# Antibody design against a KaiB domain-containing protein

The target is a KaiB domain-containing protein from an Acidobacteriota bacterium, and the sequence may represent just one domain.

Target sequence: MLLRRILRLVHPRPAVGKTRIELVLYVSAASSHTATARRNCEALLARFDQRRVRFEVCDISRHPDRAESDGICFTPVLMKKRPLPRAYVIGDLSNTAALMDLLVSCGVDPLR

The site combines helical residues, including Arg38, Glu42, Leu45, Gln50 and Arg51, with a strand from Val53 to Phe55 and nearby Lys18 and Arg20. Every structure and outcome here comes from a computer model, with no binding measured.

The starting antibody Fv, numbered sequentially along each chain: VH: QVQLQESGAEVMKPGASVKISCKATGYTFTDYWIEWVKQRPGHGLEWIGEIDLSDSDTYYNEKFKGKATFTADTSSNTAYMQLSSLTSEDSAVYYCARSDGALDYWGQGTTLTVSS VL: DIELTQSPATLSVTPGDSVSLSCRASQSPFFPIHWYQQKSHESPRLLIKYTNQLESGIPSRFSGSGSGTDFTLSINSVETEDFGMYFCQQRYFQTITFGGGTKLEIK

Structure prediction before any mutation:
Amino acid sequence: MLLRRILRLVHPRPAVGKTRIELVLYVSAASSHTATARRNCEALLARFDQRRVRFEVCDISRHPDRAESDGICFTPVLMKKRPLPRAYVIGDLSNTAALMDLLVSCGVDPLR
Amino acid sequence: QVQLQESGAEVMKPGASVKISCKATGYTFTDYWIEWVKQRPGHGLEWIGEIDLSDSDTYYNEKFKGKATFTADTSSNTAYMQLSSLTSEDSAVYYCARSDGALDYWGQGTTLTVSS
Amino acid sequence: DIELTQSPATLSVTPGDSVSLSCRASQSPFFPIHWYQQKSHESPRLLIKYTNQLESGIPSRFSGSGSGTDFTLSINSVETEDFGMYFCQQRYFQTITFGGGTKLEIK
């Protein structure tokens, strides 16, 4: 609540639909950390305006070509695809600070 | 007063293409998304996809990739959906709806009949 | 990924009854849902957004609640104009999913 007010005052946002972050969570069906990474990512991102976020989950065993082209060597990893430059958050996202900072720096407002 | 007006009913042959229009009035067209929804009797509501009118970015339900194509003309406040390679499975009522996450205003629906 | 299961499929009631319609998400407990009414031969109409926020112009006998993956639309003292289909809907980022619907019909 207070954080949302402060962020709006310091970083005024343009009208609906102007700024968007594109994220891909790379996972492996064989990894015991897949469910944890997905749950942590969803829980955090759900606190933000969904219209400002594109999010997909990519299973590298089903899409090895995408993993190779995107340079994915580990799972789970969250890649910020847009806006450039690309950024990566390695691990199960149990520590939310990096993703939170990334969202705020891209102008994605919290819902509350 | 927000209103979405869709084009009239269409009867088409299999293999043809059709373009359904959705004209928006009463609000700033580029501030919202337009969602497209299919409804066949007995099948409920099925989301086809969306277009973000601020930048014309599109996103499609995987099921409808290659079937549906969204465009818009911001000078006439009109969104369009083209359906290609029509089959009898495409016979349905098609809705456009305004969205900011929830679909708060809906068009009247366009009935498409595909018959041989 | 997300499936919304509505139950019951049909609910037969007498005007004046109070009813609850269920919507269950298969996963993603952090995302709110929206509720729509569709009367025969009409377009859907938004009733409730973000789980519990009543839309402007919708009668106060409608309410929404829920937590986790279980959500409920409640109608206090059903009126004859309320009969029709009810759908729940969730947005999971860029993807929208509708439930299969509940038909509210006169007993």

Initially, heavy-chain Asp52 and Asp57 form salt bridges with target Arg20, and Asp57 also pairs with Arg54. Light-chain Phe30, Phe31, Tyr92 and Phe93 cover the helical face and adjoining strand. A script chooses the substitutions, each time building on the running best.

## 1. Heavy-chain T58N, light-chain F31W

Combining heavy-chain T58N with light-chain F31W is predicted to diminish binding. Thr58, in CDR-H2, only grazes target Arg54, while Phe31, in CDR-L1, rests against target Ala46 and Gln50. The larger indole may fit poorly there, but the model cannot place this design reliably, and neither substitution is tested alone.

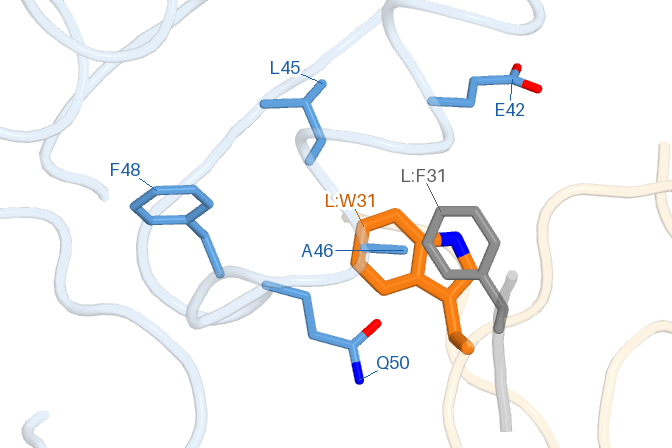
Light-chain F31W near target Ala46 and Gln50, with the old side chain gray, the new one orange and target residues blue. Here and below, any dashes link polar atoms that lie close in one sampled model; only those that persist from model to model count as bonds in the text.

## 2. Heavy-chain D57S, light-chain Y92W

With heavy-chain D57S and light-chain Y92W, predicted affinity falls sharply. Serine removes the charge that pairs with target Arg20 and Arg54. Tryptophan lacks the hydroxyl of Tyr92, a CDR-L3 residue that hydrogen-bonds to target Glu42 and lies against Glu42 and Phe55. Either loss could matter, and no dependable pose emerges.

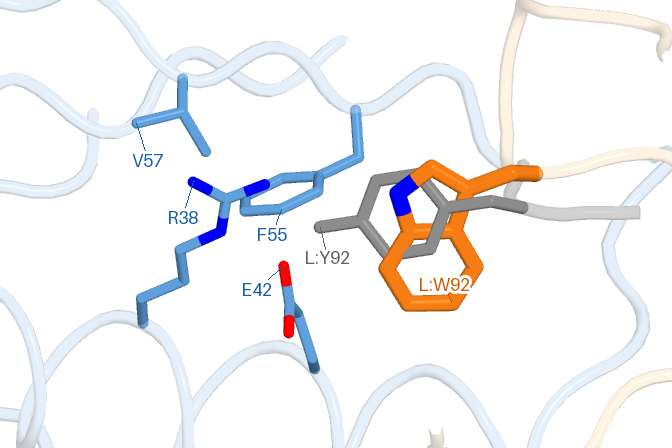
Light-chain Y92W beside target Arg38, Glu42 and Phe55.

## 3. Heavy-chain T30Y, light-chain F93D

Heavy-chain T30Y with light-chain F93D leaves predicted affinity about level. Position 30 makes no lasting contact either way. Phe93 sits against target Leu45, Val53 and Phe55, whereas Asp93 forms a salt bridge with Arg54 and a backbone hydrogen bond with Phe55, but approaches the like charge of Glu56.

Target Arg20 loses its heavy-chain salt bridges and instead meets heavy-chain Trp33 and light-chain Gln94. Gains and losses apparently cancel, and the starting design remains the running best.

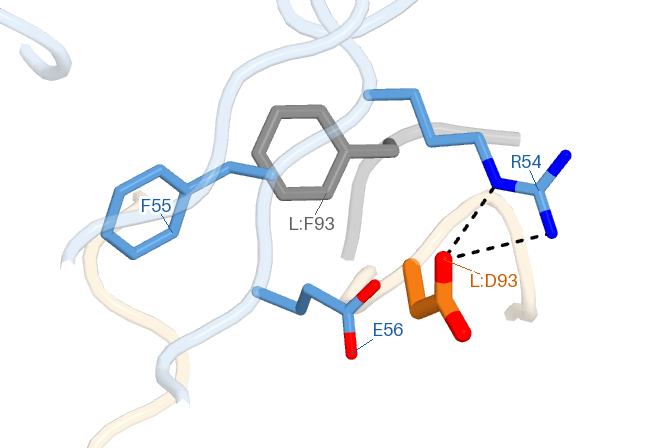
Light-chain F93D near target Arg54, Phe55 and Glu56, with the old binder overlaid on the new pose.

## 4. Heavy-chain G101Y, light-chain Y92L

The design carrying heavy-chain G101Y and light-chain Y92L comes out far behind in the prediction. Gly101, in CDR-H3, just brushes target Arg51, and a ring might crowd that spot. Leu92 cannot hydrogen-bond to target Glu42 as tyrosine does. With the pose uncertain, both explanations are inferences.

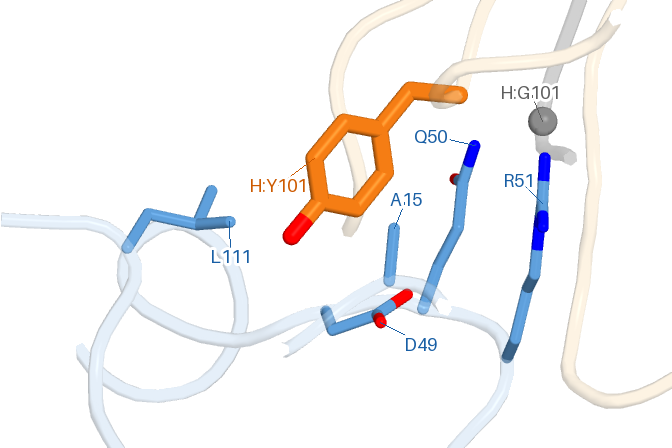
Heavy-chain G101Y near target Asp49, Gln50 and Arg51.

## 5. Light-chain F30L/Y92W

Light-chain F30L/Y92W is computed to be strongly unfavorable. Phe30 spreads across target Arg39, Glu42 and Ala43, so both substitutions alter the rings around Glu42. Losing a flat face and a hydroxyl together may undo this patch, although the model finds no reliable arrangement to inspect.

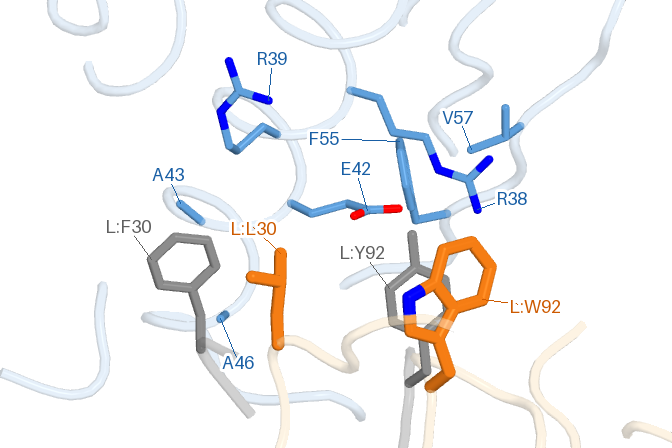
Light-chain F30L/Y92W around target Arg39, Glu42, Ala43 and Phe55.

## 6. Heavy-chain D57E, light-chain Y92E

Predicted affinity drops steeply with heavy-chain D57E and light-chain Y92E. Glu57 keeps the charge that suits target Arg20 and Arg54 but lengthens its reach. Glu92 removes the ring and would put an acid beside target Glu42. Repulsion is plausible, though the docking is too uncertain to show it.

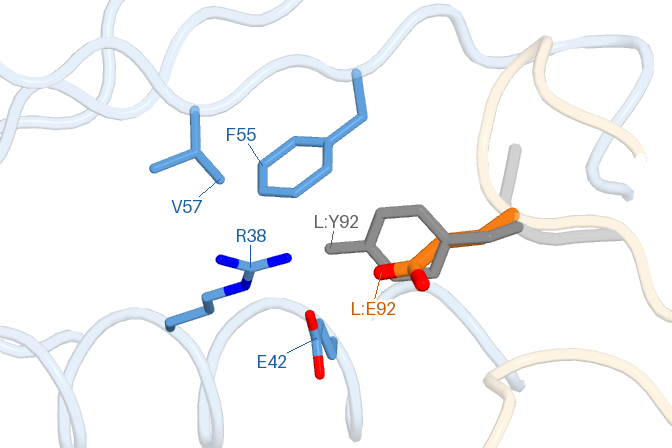
Light-chain Y92E near target Arg38, Glu42 and Phe55, overlaid on the earlier design's pose.

## 7. Light-chain Y92N/F93Y

Light-chain Y92N/F93Y is predicted to diminish binding greatly, again without a trustworthy pose. Asparagine can hydrogen-bond but is short and cannot cover target Phe55 as a ring does. Tyr93 would bring a hydroxyl toward nonpolar target Leu45 and Val53. Every replacement of Tyr92 has fared badly, suggesting that it matters, though each came with another substitution.

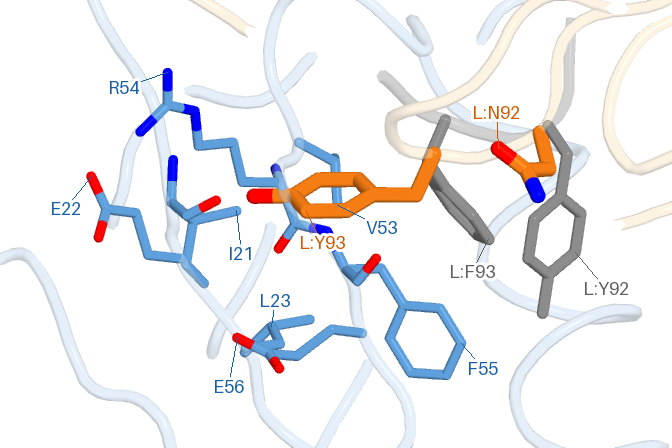
Light-chain Y92N/F93Y near target Val53, Arg54 and Phe55, overlaid on the earlier design's pose.

## 8. Heavy-chain D52Y

Heavy-chain D52Y is computed to be roughly neutral. This CDR-H2 position trades its salt bridge with target Arg20 for ring contact with Val16 and Gly17. The pose shifts, bringing heavy-chain Trp33 against target Gly17 and light-chain Arg91 against target Arg51.

Meanwhile, heavy-chain Asp57 releases Arg20, and heavy-chain Asp100 loses its backbone hydrogen bond to Arg51. The new packing seems only to repay these losses, so the running best is unchanged.

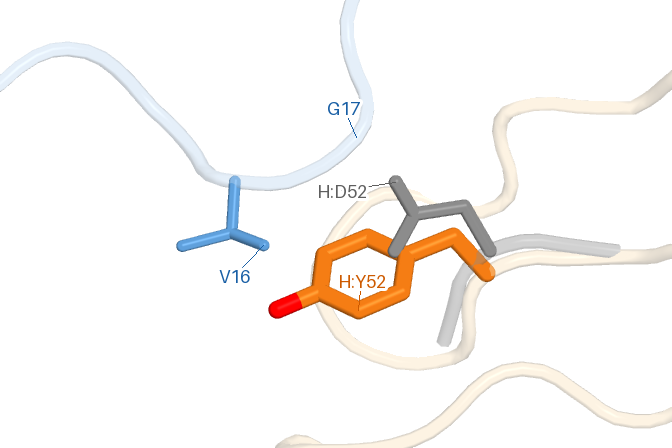
Heavy-chain D52Y by target Val16 and Gly17, with the old binder overlaid on the new pose.

## 9. Heavy-chain D52Y/S99D

Heavy-chain D52Y/S99D comes out ahead in the prediction and becomes the running best. In a shifted pose, Tyr52 hydrogen-bonds to the backbone of target Val16 and lies against Gly17. Ser99, in CDR-H3, had no consistent contact, but Asp99 forms a salt bridge with target Arg51 and takes over the backbone hydrogen bond from Asp100. Light-chain Arg91 again meets Arg51.

Since D52Y alone is neutral, S99D makes the difference in this background, probably by giving Arg51 an acidic partner.

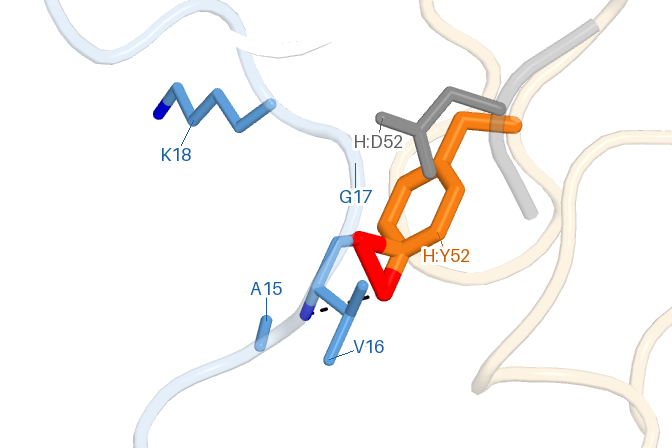
Heavy-chain D52Y near target Val16, Gly17 and Lys18, with the old binder overlaid on the new pose.

## 10. Heavy-chain Y52L, light-chain F30L

Heavy-chain Y52L with light-chain F30L is computed to be unfavorable. Leu52 touches target Gly17 and Lys18 but has no hydroxyl for the Val16 backbone. Leu30 keeps contact with target Glu42 and loses Arg39 and Ala43. The salt bridge to target Arg51 passes from heavy-chain Asp99 to Asp100, and light-chain Arg91 loses its packing there. Either leucine may be a poor stand-in for a ring.

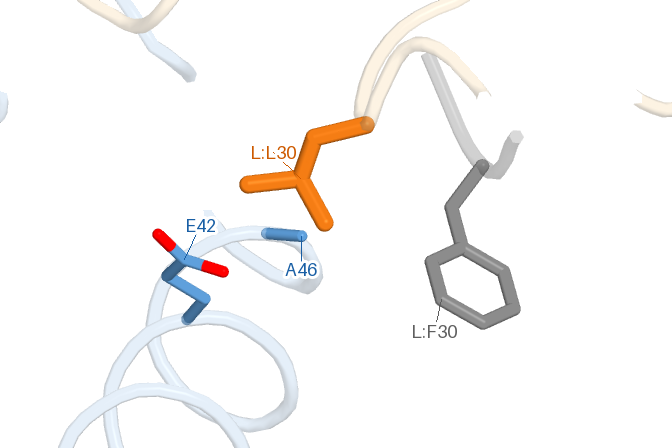
Light-chain F30L near target Glu42 and Ala46, with the old binder overlaid on the new pose.

## 11. Heavy-chain D99F

Heavy-chain D99F makes predicted affinity fall a long way, and the model no longer docks the antibody convincingly. Phenylalanine cannot form the salt bridge to target Arg51. Because uncharged serine was tolerated here in the starting design, bulk probably contributes too.

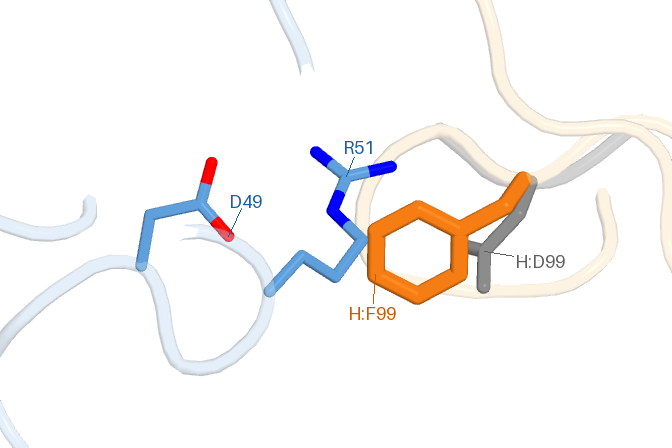
Heavy-chain D99F near target Asp49 and Arg51, overlaid on the earlier design's pose.

## 12. Heavy-chain S54F

Heavy-chain S54F is predicted to boost binding greatly and is carried forward. Ser54, in CDR-H2, has no stable contact in the running best, whereas Phe54 reaches target Thr19. Neighboring Tyr52 now lies along target Lys18 and hydrogen-bonds to its backbone.

The rings appear to seat this loop better, enough to outweigh losing the heavy-chain Asp99 salt bridge and bringing light-chain Arg91 near the like charge of target Arg20.

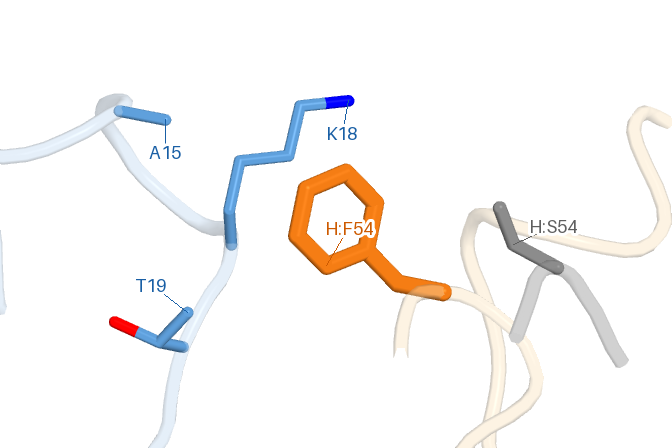
Heavy-chain S54F beside target Ala15, Lys18 and Thr19.

## 13. Heavy-chain Y52W, light-chain R91Q

Heavy-chain Y52W plus light-chain R91Q comes out well behind in the prediction. Trp52 preserves the packing and backbone hydrogen bond at target Lys18, although heavy-chain Phe54 leaves Thr19. In CDR-L3, Gln91 removes the charge near target Arg20 and still touches Gln50, but loses Arg51. That lost packing may cost more than the charge relief returns, though the substitutions are not separated.

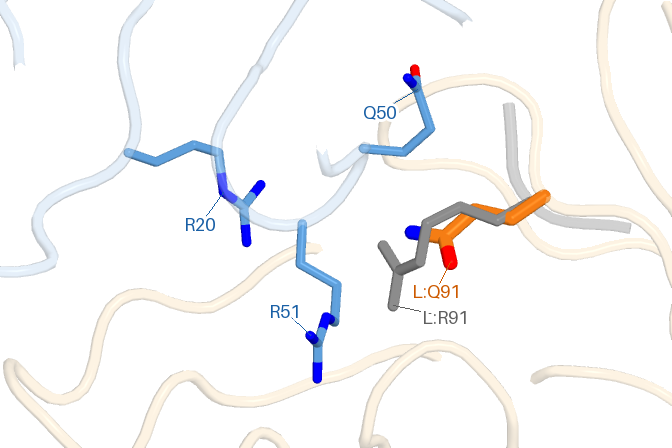
Light-chain R91Q among target Arg20, Gln50 and Arg51.

## 14. Heavy-chain Y59S, light-chain I33A

Predicted affinity rises with heavy-chain Y59S and light-chain I33A, giving a new running best. Tyr59, in CDR-H2, only skims target Arg20 and Arg54, whereas the smaller serine hydrogen-bonds to Arg20. Heavy-chain Asp99 regains its salt bridge to target Arg51, while Phe54 loses Thr19. Light-chain position 33 has no steady contact before or after, but an indirect contribution remains possible.

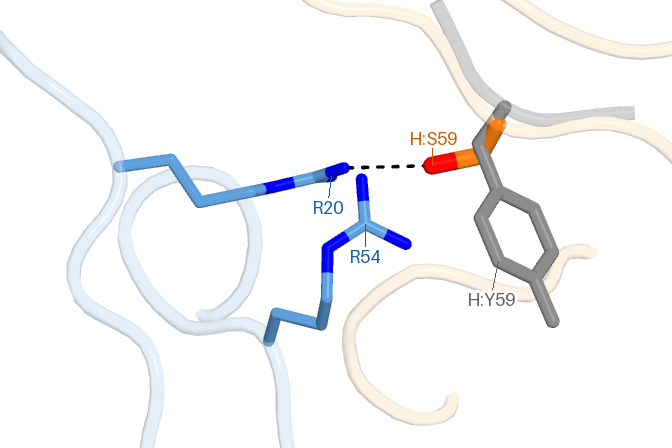
Heavy-chain Y59S near target Arg20 and Arg54.

## 15. Light-chain R91T

Light-chain R91T alone is predicted to diminish binding severely. Arg91 lies against target Gln50 and Arg51, which the short threonine scarcely reaches. As with glutamine, the long side chain's packing seems worth more than relieving repulsion from target Arg20.

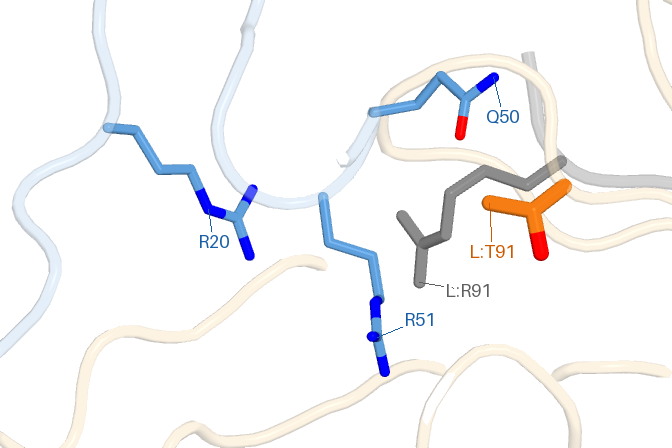
Light-chain R91T beside target Arg20, Gln50 and Arg51.

## What the target wants

The best overall is design 14, with heavy-chain D52Y/S54F/Y59S/S99D and light-chain I33A. It comes out far ahead of the start in the prediction, with a confidently modelled interface.

Final sequence: VH: QVQLQESGAEVMKPGASVKISCKATGYTFTDYWIEWVKQRPGHGLEWIGEIYLFDSDTSYNEKFKGKATFTADTSSNTAYMQLSSLTSEDSAVYYCARDDGALDYWGQGTTLTVSS VL: DIELTQSPATLSVTPGDSVSLSCRASQSPFFPAHWYQQKSHESPRLLIKYTNQLESGIPSRFSGSGSGTDFTLSINSVETEDFGMYFCQQRYFQTITFGGGTKLEIK

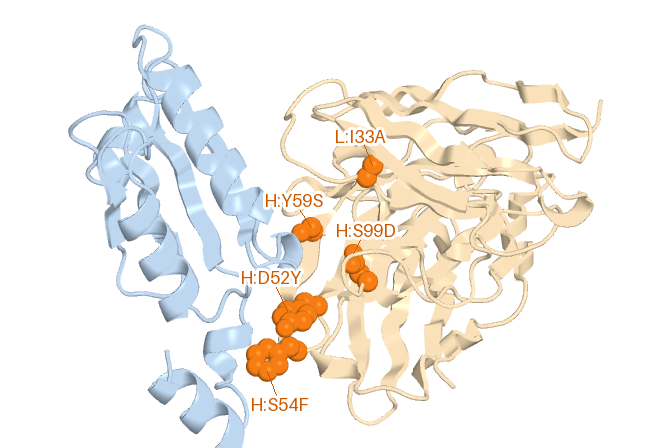
The final complex, with the target pale blue, the binder pale orange and side chains that differ from the start as orange spheres.

The predictions favor acidic and small polar heavy-chain residues facing the target's arginines: Asp99 at Arg51, Asp57 at Arg54, and Glu50 and Ser59 at Arg20. Target Lys18 suits aromatic packing from heavy-chain Tyr52 and Phe54, together with a salt bridge from Asp31.

On the light chain, they favor rings at Phe30 and Phe31 over the target helix, and Tyr92, which hydrogen-bonds to target Arg38 and Glu42 while covering Phe55. Phe93 fits the nonpolar patch at target Leu45 and Val53, although a design with aspartate there holds level. Long Arg91 is preferred against target Gln50 and Arg51 despite its charge.

The clearest things to avoid, by these predictions, are a bulky hydrophobic residue at heavy-chain 99 and a short side chain at light-chain 91. Replacing light-chain Tyr92 also looks costly, though that evidence comes only from paired substitutions.